Substitutions in a minibinder against a PadR family regulator

Target, a PadR family transcriptional regulator from Actinomycetota: MGDGQVWPVEWVRAVLPLAVLRAIETGATYGYAIAARLEQSGLGTVKGGTLYPLLGRLQDAELLEAEWRAGEGGPGRKHYELTAAGRRMLRDHSERWERFTSLMQSHLLNTTKERDD

Starting binder, 71 residues: SSNLMSKKEMEEFLEFVNDVLKEIEEQEKNGEISKEEAKEDKKALFAFFKDGMKNQLFLLLQEAEEEEEEQ

The predicted pose of the binder on its target:
């Protein structure tokens, strides 16, 4: 049910740091490839105006490292990889996200489920 | 091949950065981000731009030094 679905901007922005780290972890190492992977995962079109500032902030936080490389990668030619801290954050926050979403689903849908015993 | 960007590649890089800047400004105008968020995003974009330009400038200066030594 994700095809053609438009999510609230605030929802997408909240999950993007984790989604970007995961995309990089799975092999999307250039900005264009990262954006494509995120769109394929159902987040919709992630514009460069959102993605590149985020990549910079993740790099500044030392969750990513980057280098300019010759060859492919388009106009940026910047190759991104997770640091050890980035991999830890991805793991830890993914586990917390699972718990958080379970709690919120229960809270938001509790009045519509009625069978809580 | 060389890590130095060609003139065409540099022009594409500059146009790309400009396009990203315009998108940030549109996001602010459309209310997708606040004025403060747009300011932070532009700061991050400038850091990305500066990093790329610094890399390019370093390579150009190295090339100029090599040319002087060969003369």
């Amino acid at each position: 049910m994700g095809d053609g679905q438009v999510w609230p901007v605030e929802w997408v922005r909240a999950v993007l740091p984790l989604a970007v780290l995961r995309a990089i972890e799975t092999g999307a190492t250039y900005g264009y490839a990262i954006a494509a992977r995120l769109e394929q995962s159902g987040l919709g079109t992630v514009k460069g105006g959102t993605l590149y500032p985020l990549l910079g902030r993740l790099q500044d936080a030392e969750l990513l490292e980057a280098e300019w490389r010759a060859g492919e990668g388009g106009p940026g030619r910047k190759h991104y990889e997770l640091t050890a801290a980035g991999r830890r954050m991805l793991r830890d926050h993914s586990e917390r996200w699972e718990r958080f979403t379970s709690l919120m689903q229960s809270h938001l849908l509790n009045t519509t489920k009625e069978r809580d015993d | 091949s060389s890590n130095l960007m060609s003139k065409k590649e540099m022009e594409e890089f500059l146009e790309f950065v400009n396009d990203v800047l315009k998108e940030i400004e549109e996001q602010e105008k459309n209310g997708e981000i606040s004025k403060e968020e747009a300011k932070e995003d532009k700061k991050a974009l400038f850091a990305f731009f500066k990093d790329g330009m610094k890399n390019q400038l370093f390579l150009l200066l190295q090339e100029a030094e090599e040319e002087e030594e060969e003369q």

The site on the target included a helical stretch from Gly48 to Asp60, strand residues around Trp68 and Lys78, and the loop carrying Ala70, Pro75 and Gly76. The binder faced it with two helices. All structures and binding effects here were computed, and none was measured. Each variant was compared with its parent, the best design up to that point.

The first variant combined E12A, V20Q and F48G, and its predicted affinity came out lower. In the parent, Phe48 on the binder's second helix lay against target Tyr52, Trp68 and Lys78. On the first helix, Val20 touched Tyr52 and Glu12 grazed Pro75. The variant could not be placed reliably on the target. Removing the ring probably left a hole, though the other substitutions may have contributed.

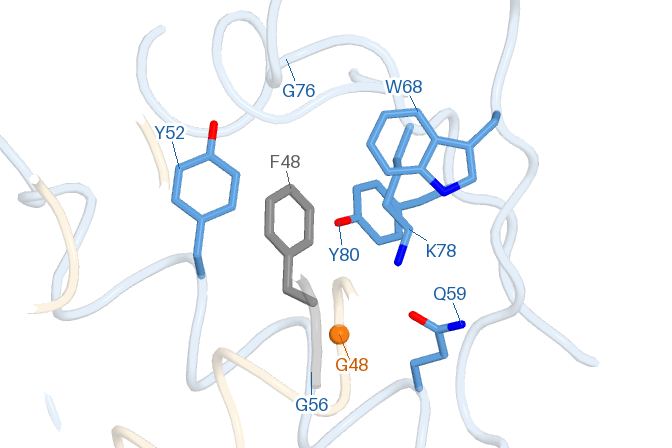
F48G near target Tyr52, Trp68 and Lys78, with the old side chain gray, the new residue orange and the target blue. Throughout, dashed lines are the polar contacts of just the one model drawn; only those that persist from model to model count as bonds in the text.

The M5E, F13E and F48I variant was predicted to be a far worse binder than the parent. Binder Met5 had only brushed target Arg77, but Phe13 and Phe48 both rested on Trp68. No dependable complex emerged. Trading those two rings for a charge and a branched aliphatic group plausibly stripped Trp68 of much of its cover.

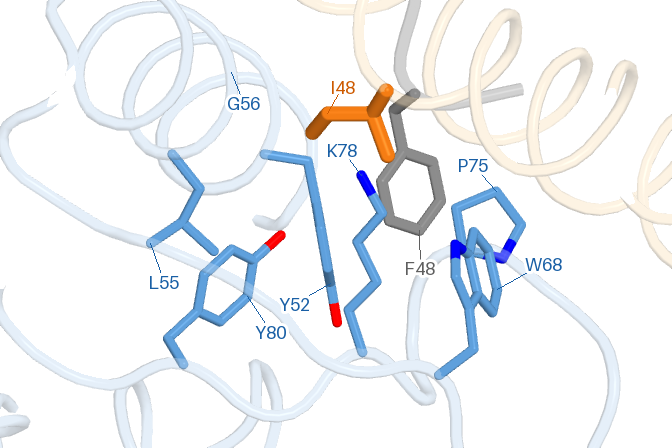
F48I with target Tyr52, Trp68 and Lys78.

F48Y alone was expected to make binding neither much stronger nor much weaker. The tyrosine kept the contacts with target Tyr52, Trp68 and Lys78, although binder Asn3 lost its hydrogen bond to the Ala70 backbone. The added hydroxyl seemed to be tolerated without bringing a benefit, and the parent stayed unchanged.

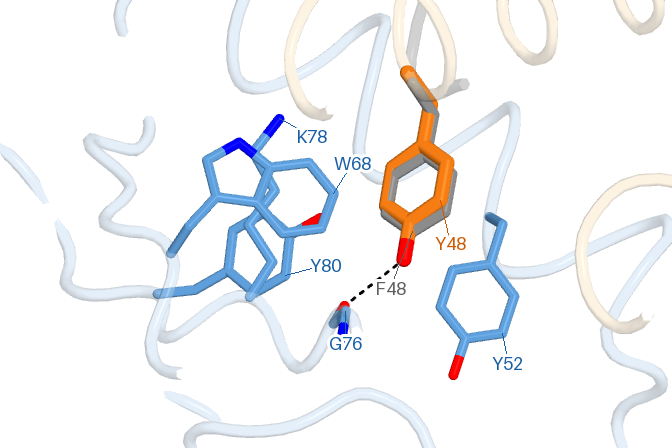
F48Y with target Tyr52, Trp68 and Lys78.

With E12F, E23K and D51E, modelled binding weakened sharply. Binder Glu23 had hydrogen-bonded to the backbone of target Gly48 and Gly49, while Asp51 had a hydrogen bond to Trp68 and a salt bridge with Lys78. Lysine reverses the charge at 23, glutamate lengthens the reach at 51, and phenylalanine adds bulk near Pro75. Any of these could have mattered, and the binder's position was too uncertain to say which.

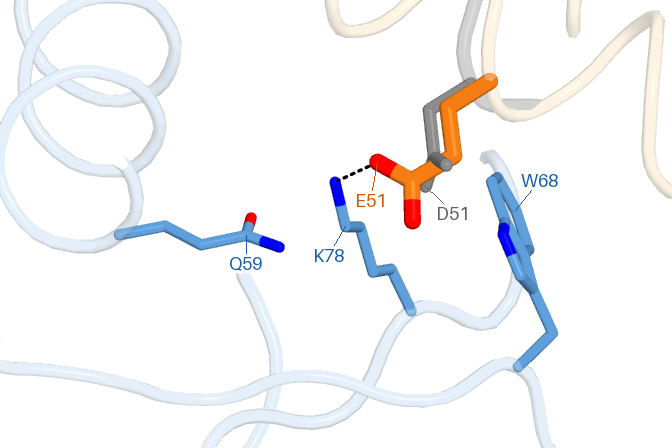
D51E with target Gln59, Trp68 and Lys78.

For F13W, F16Y and D51V, the computed interface was likely much poorer than the parent's. Binder Phe13 had sat on target Trp68, and Phe16 on Tyr52 and Pro75. Both positions stayed aromatic but grew, while valine could not supply Asp51's polar bonds. The model gave no trustworthy arrangement to separate crowding from lost bonding.

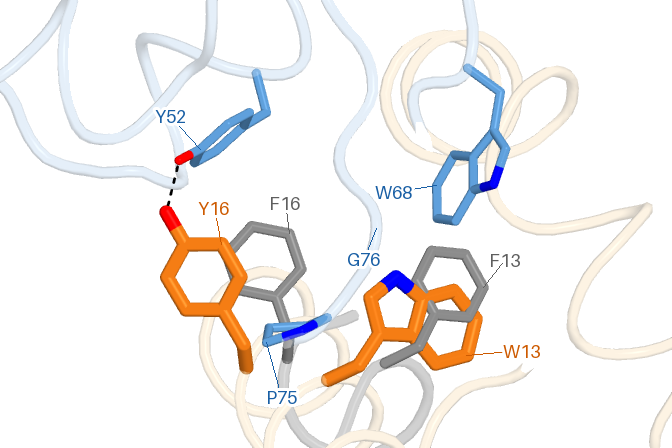
F16Y and F13W with target Tyr52, Trp68 and Pro75.

Predicted affinity after N3M, F48V and N55S was lower. Binder Met3 lay against target Ala70 in place of a hydrogen bond, and Ser55 hardly reached Trp68, which Asn55 had leaned on. Val48 made a backbone hydrogen bond to Lys78 but lacked the ring's packing. Asp51 also lost its bonds to Trp68 and Lys78. Binder Met5 moved against Trp68, apparently too little compensation for the losses around it.

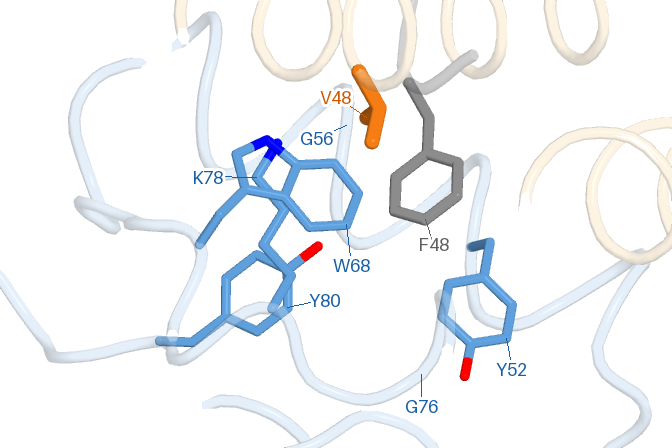
F48V with target Tyr52, Trp68 and Lys78.

The E23Y, F48Y and D51F variant was a far worse binder by prediction, with no clear bound position. Since F48Y alone had been neutral, suspicion fell on the other two. Each put a bulky ring where a binder carboxylate had made polar contacts, with the target's glycine pair at 23 and with Trp68 and Lys78 at 51.

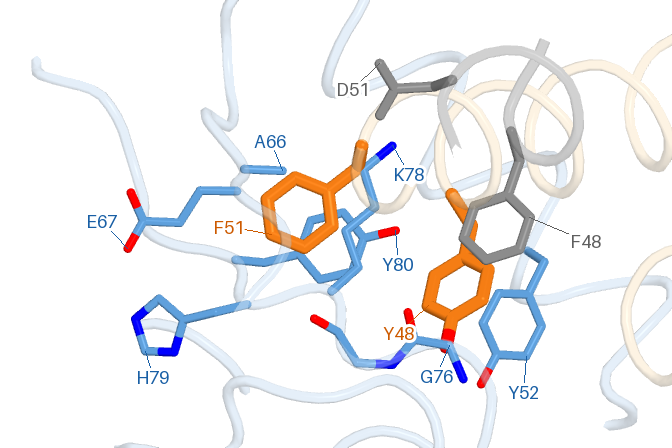
F48Y and D51F, laid onto the parent's pose, with target Tyr52, Lys78 and Tyr80.

There was reason to expect that F16D on its own made binding weaker. The binder's ring had packed against target Tyr52 and Pro75, and with aspartate the model found no convincing complex. A short, charged side chain is costly to bury and probably covered that nonpolar surface poorly.

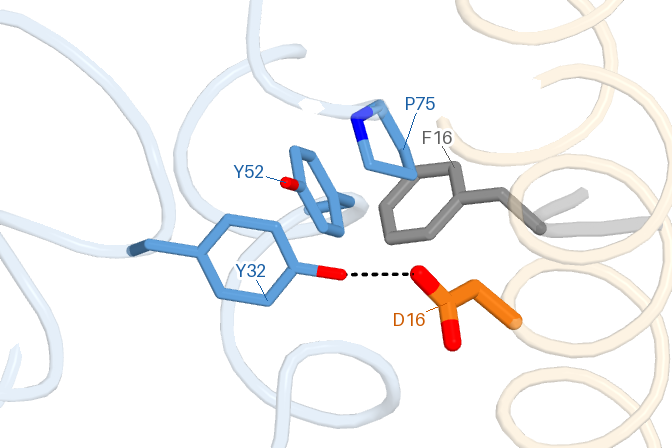
F16D with target Tyr32, Tyr52 and Pro75.

With E32D, predicted binding held about steady. Glu32, in the loop between the binder's helices, had only skimmed target Val9, Arg13 and Lys47. Asp32 made a backbone hydrogen bond to Arg13, which apparently added little at this edge of the site. The starting design remained the parent.

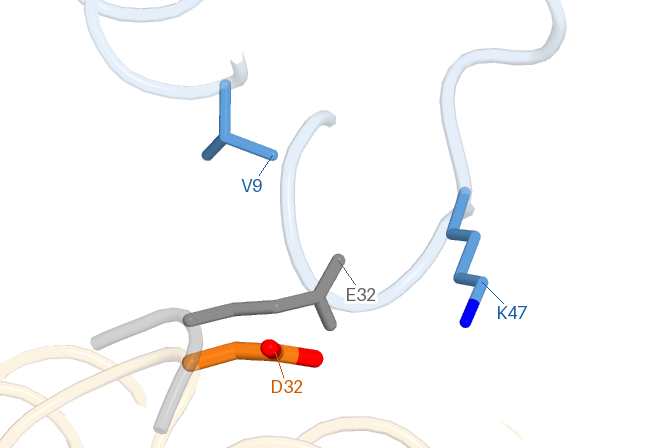
E32D with target Val9 and Lys47.

With N3G, E9Q and N55W together, the computed interface was likely better than the parent's, and the binder shifted on the target. Binder residue 3 exchanged its hydrogen bond to Ala70 for a backbone-to-backbone bond with Gly76. Gln9 rested on Pro75, where Glu9 had formed a salt bridge with Arg77, and Trp55 offered Trp68 a broader surface than asparagine had. Elsewhere, binder Glu32 gained a salt bridge with Arg13 and Phe16 left Pro75. With so much moving, no single substitution could be credited. All three were carried forward.

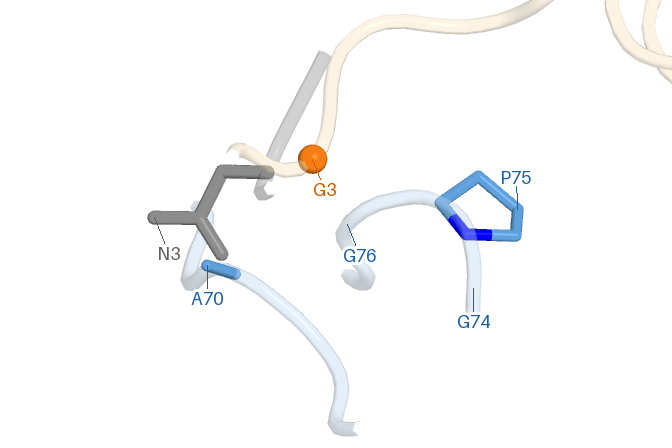
N3G with target Ala70, Pro75 and Gly76, the old binder laid onto the new pose.

Predicted affinity following A44Y turned out higher. Ala44, on the binder's second helix, had reached only target Pro53. Tyrosine extended across Pro53, Gly56, Arg57 and Asp60 and hydrogen-bonded to Asp60. Glycine leaves room on a helix surface, so the ring could probably lie close while its hydroxyl reached the carboxylate. This variant became the parent.

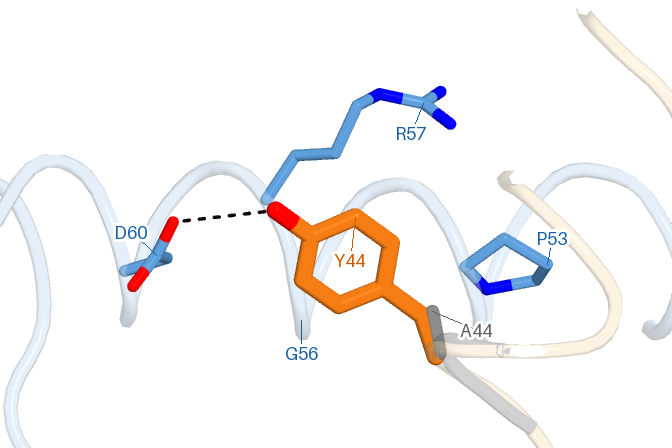
A44Y with target Pro53, Gly56, Arg57 and Asp60.

The Q9S, D41I and Y44W variant was modelled as a far worse binder, and its placement was unreliable. Serine shortened the binder side chain that had touched target Pro75. Isoleucine could not keep Asp41's salt bridge with Arg57, and tryptophan lacked the hydroxyl that had bonded to Asp60. Losing two neighboring polar links was a plausible cause, though neither was tested alone.

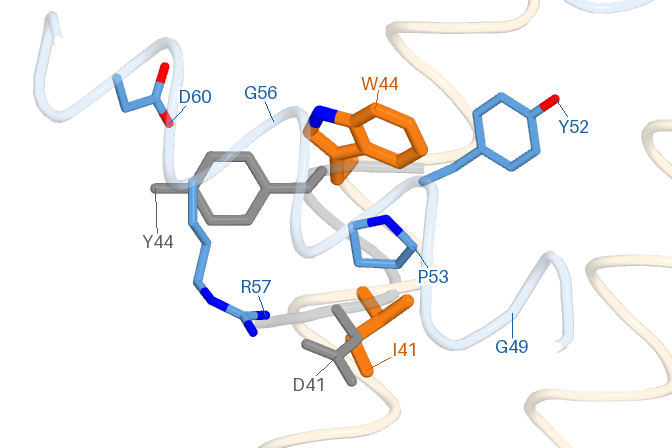
Y44W and D41I with target Pro53, Arg57 and Asp60.

E23D, I24A and F48L were expected to make binding weaker. Binder Asp23 touched target Lys47 and kept the hydrogen bond to Gly48, but not the one to Gly49. Ala24 scarcely met Gly49, which Ile24 had covered. Leu48 retained the ring's partners, although Asp51 lost its hydrogen bond to Trp68. Binder Glu32 traded its packing on Val9 and Arg13 for a backbone bond to Arg13, while Val20 and Leu45 picked up Tyr52 and Pro53, respectively. The smaller side chains may have fitted more loosely despite those gains.

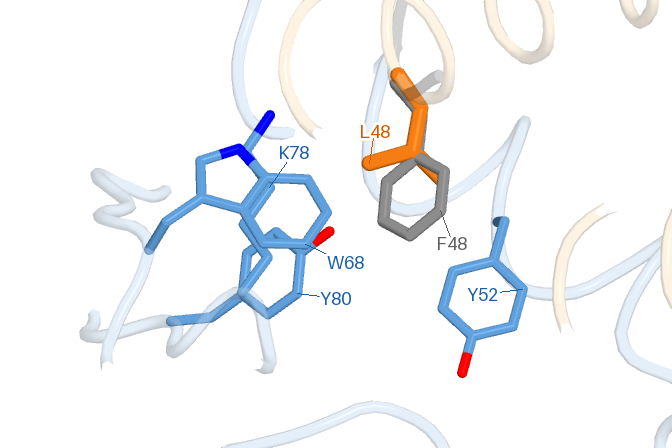
F48L with target Tyr52, Trp68 and Lys78.

With S1N, G3I and D41Y, predicted binding fell steeply. Binder residue 1 had no lasting target contact in either form, and Ile3 lost what had become a faint contact with Ala70 and Gly76. Tyr41 still lay on Pro53 but gave up the salt bridge with Arg57, a likely contributor. Binder Gln9 also left Pro75 as Phe16 returned to it, and Glu32 again swapped its packing for a backbone bond to Arg13.

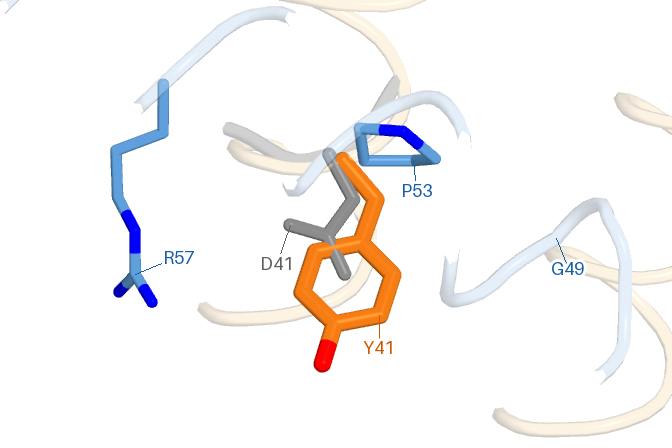
D41Y with target Gly49, Pro53 and Arg57.

For F48Y, D51S and E70N, the modelled interface was likely better than the parent's. Binder Tyr48 kept the same partners as phenylalanine, and residue 70 stayed clear of the target. Ser51 gave up the salt bridge but hydrogen-bonded to both Trp68 and Lys78, with an additional backbone hydrogen bond to Trp68. F48Y had been neutral in an earlier parent, which made serine a tempting explanation, but it was not isolated. All three substitutions were kept.

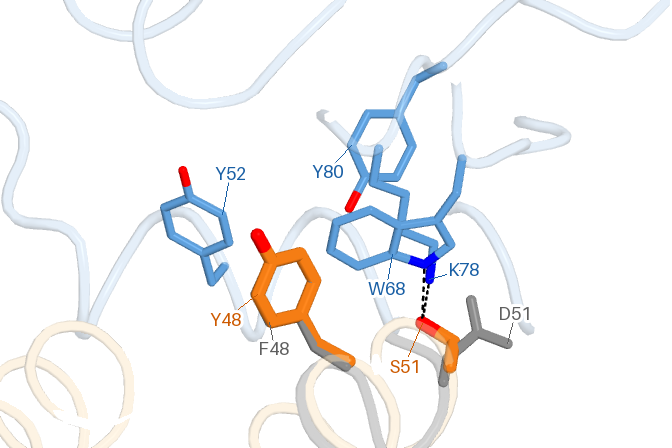
F48Y and D51S with target Tyr52, Trp68 and Lys78.

Computed affinity following S51L was far lower. Leucine packed against target Trp68 and Lys78 but made none of serine's hydrogen bonds. Binder Trp55 also lost contact with Arg69 and Ala70, and Glu32 stopped packing against Arg13. Position 51 therefore seemed to need a short polar side chain, consistent with the earlier declines in variants carrying glutamate, valine or phenylalanine there.

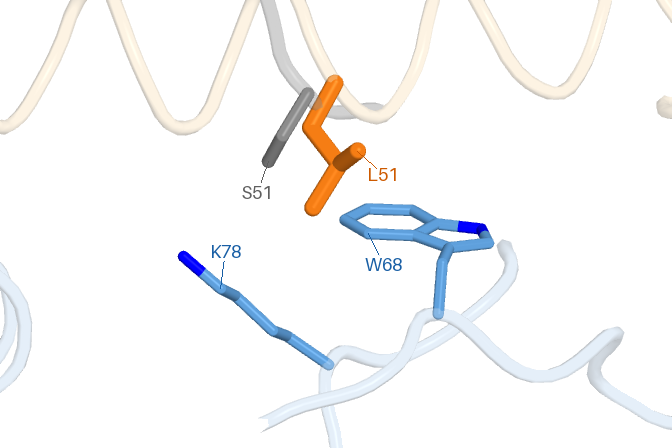
S51L with target Trp68 and Lys78.

The best design overall carried N3G, E9Q, A44Y, F48Y, D51S, N55W and E70N. It had a confidently modelled interface and was predicted to bind far better than the starting design.

Final binder: SSGLMSKKQMEEFLEFVNDVLKEIEEQEKNGEISKEEAKEDKKYLFAYFKSGMKWQLFLLLQEAEEEEENQ

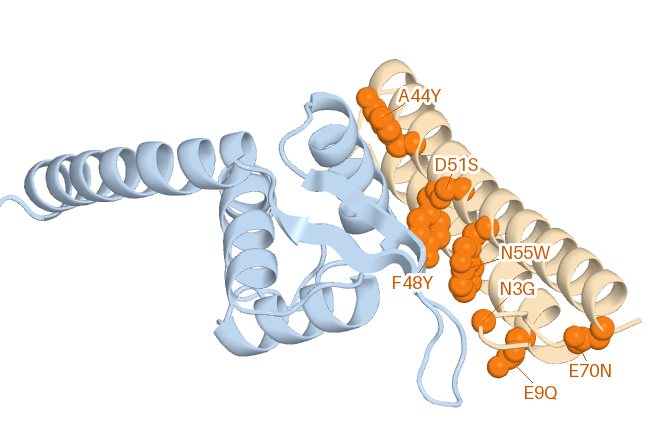
The final complex, with the target pale blue, the binder pale orange and the side chains that differ from the start as orange spheres.

For this target, the predictions favored aromatic binder residues around Tyr52 and Trp68: Phe13, Phe16, phenylalanine or tyrosine at 48, and Trp55, which also reached Arg69, Ala70 and Gly76. Among those rings, they favored a small hydrogen-bonding residue at 51, serine in the best design. Along the target helix, Tyr44 supplied both packing and a bond to Asp60, and Asp41 paired with Arg57. Binder Val20, Glu23, Ile24 and Gln27 held the target's Gly48 to Thr50 stretch, while Glu32 met Arg13.

The clearest things to avoid, judging from single substitutions, were aspartate at 16 and leucine at 51. The predictions also disfavored nonaromatic residues at 48 and the replacement of Glu23 or Asp41, though that evidence came only from variants with several substitutions.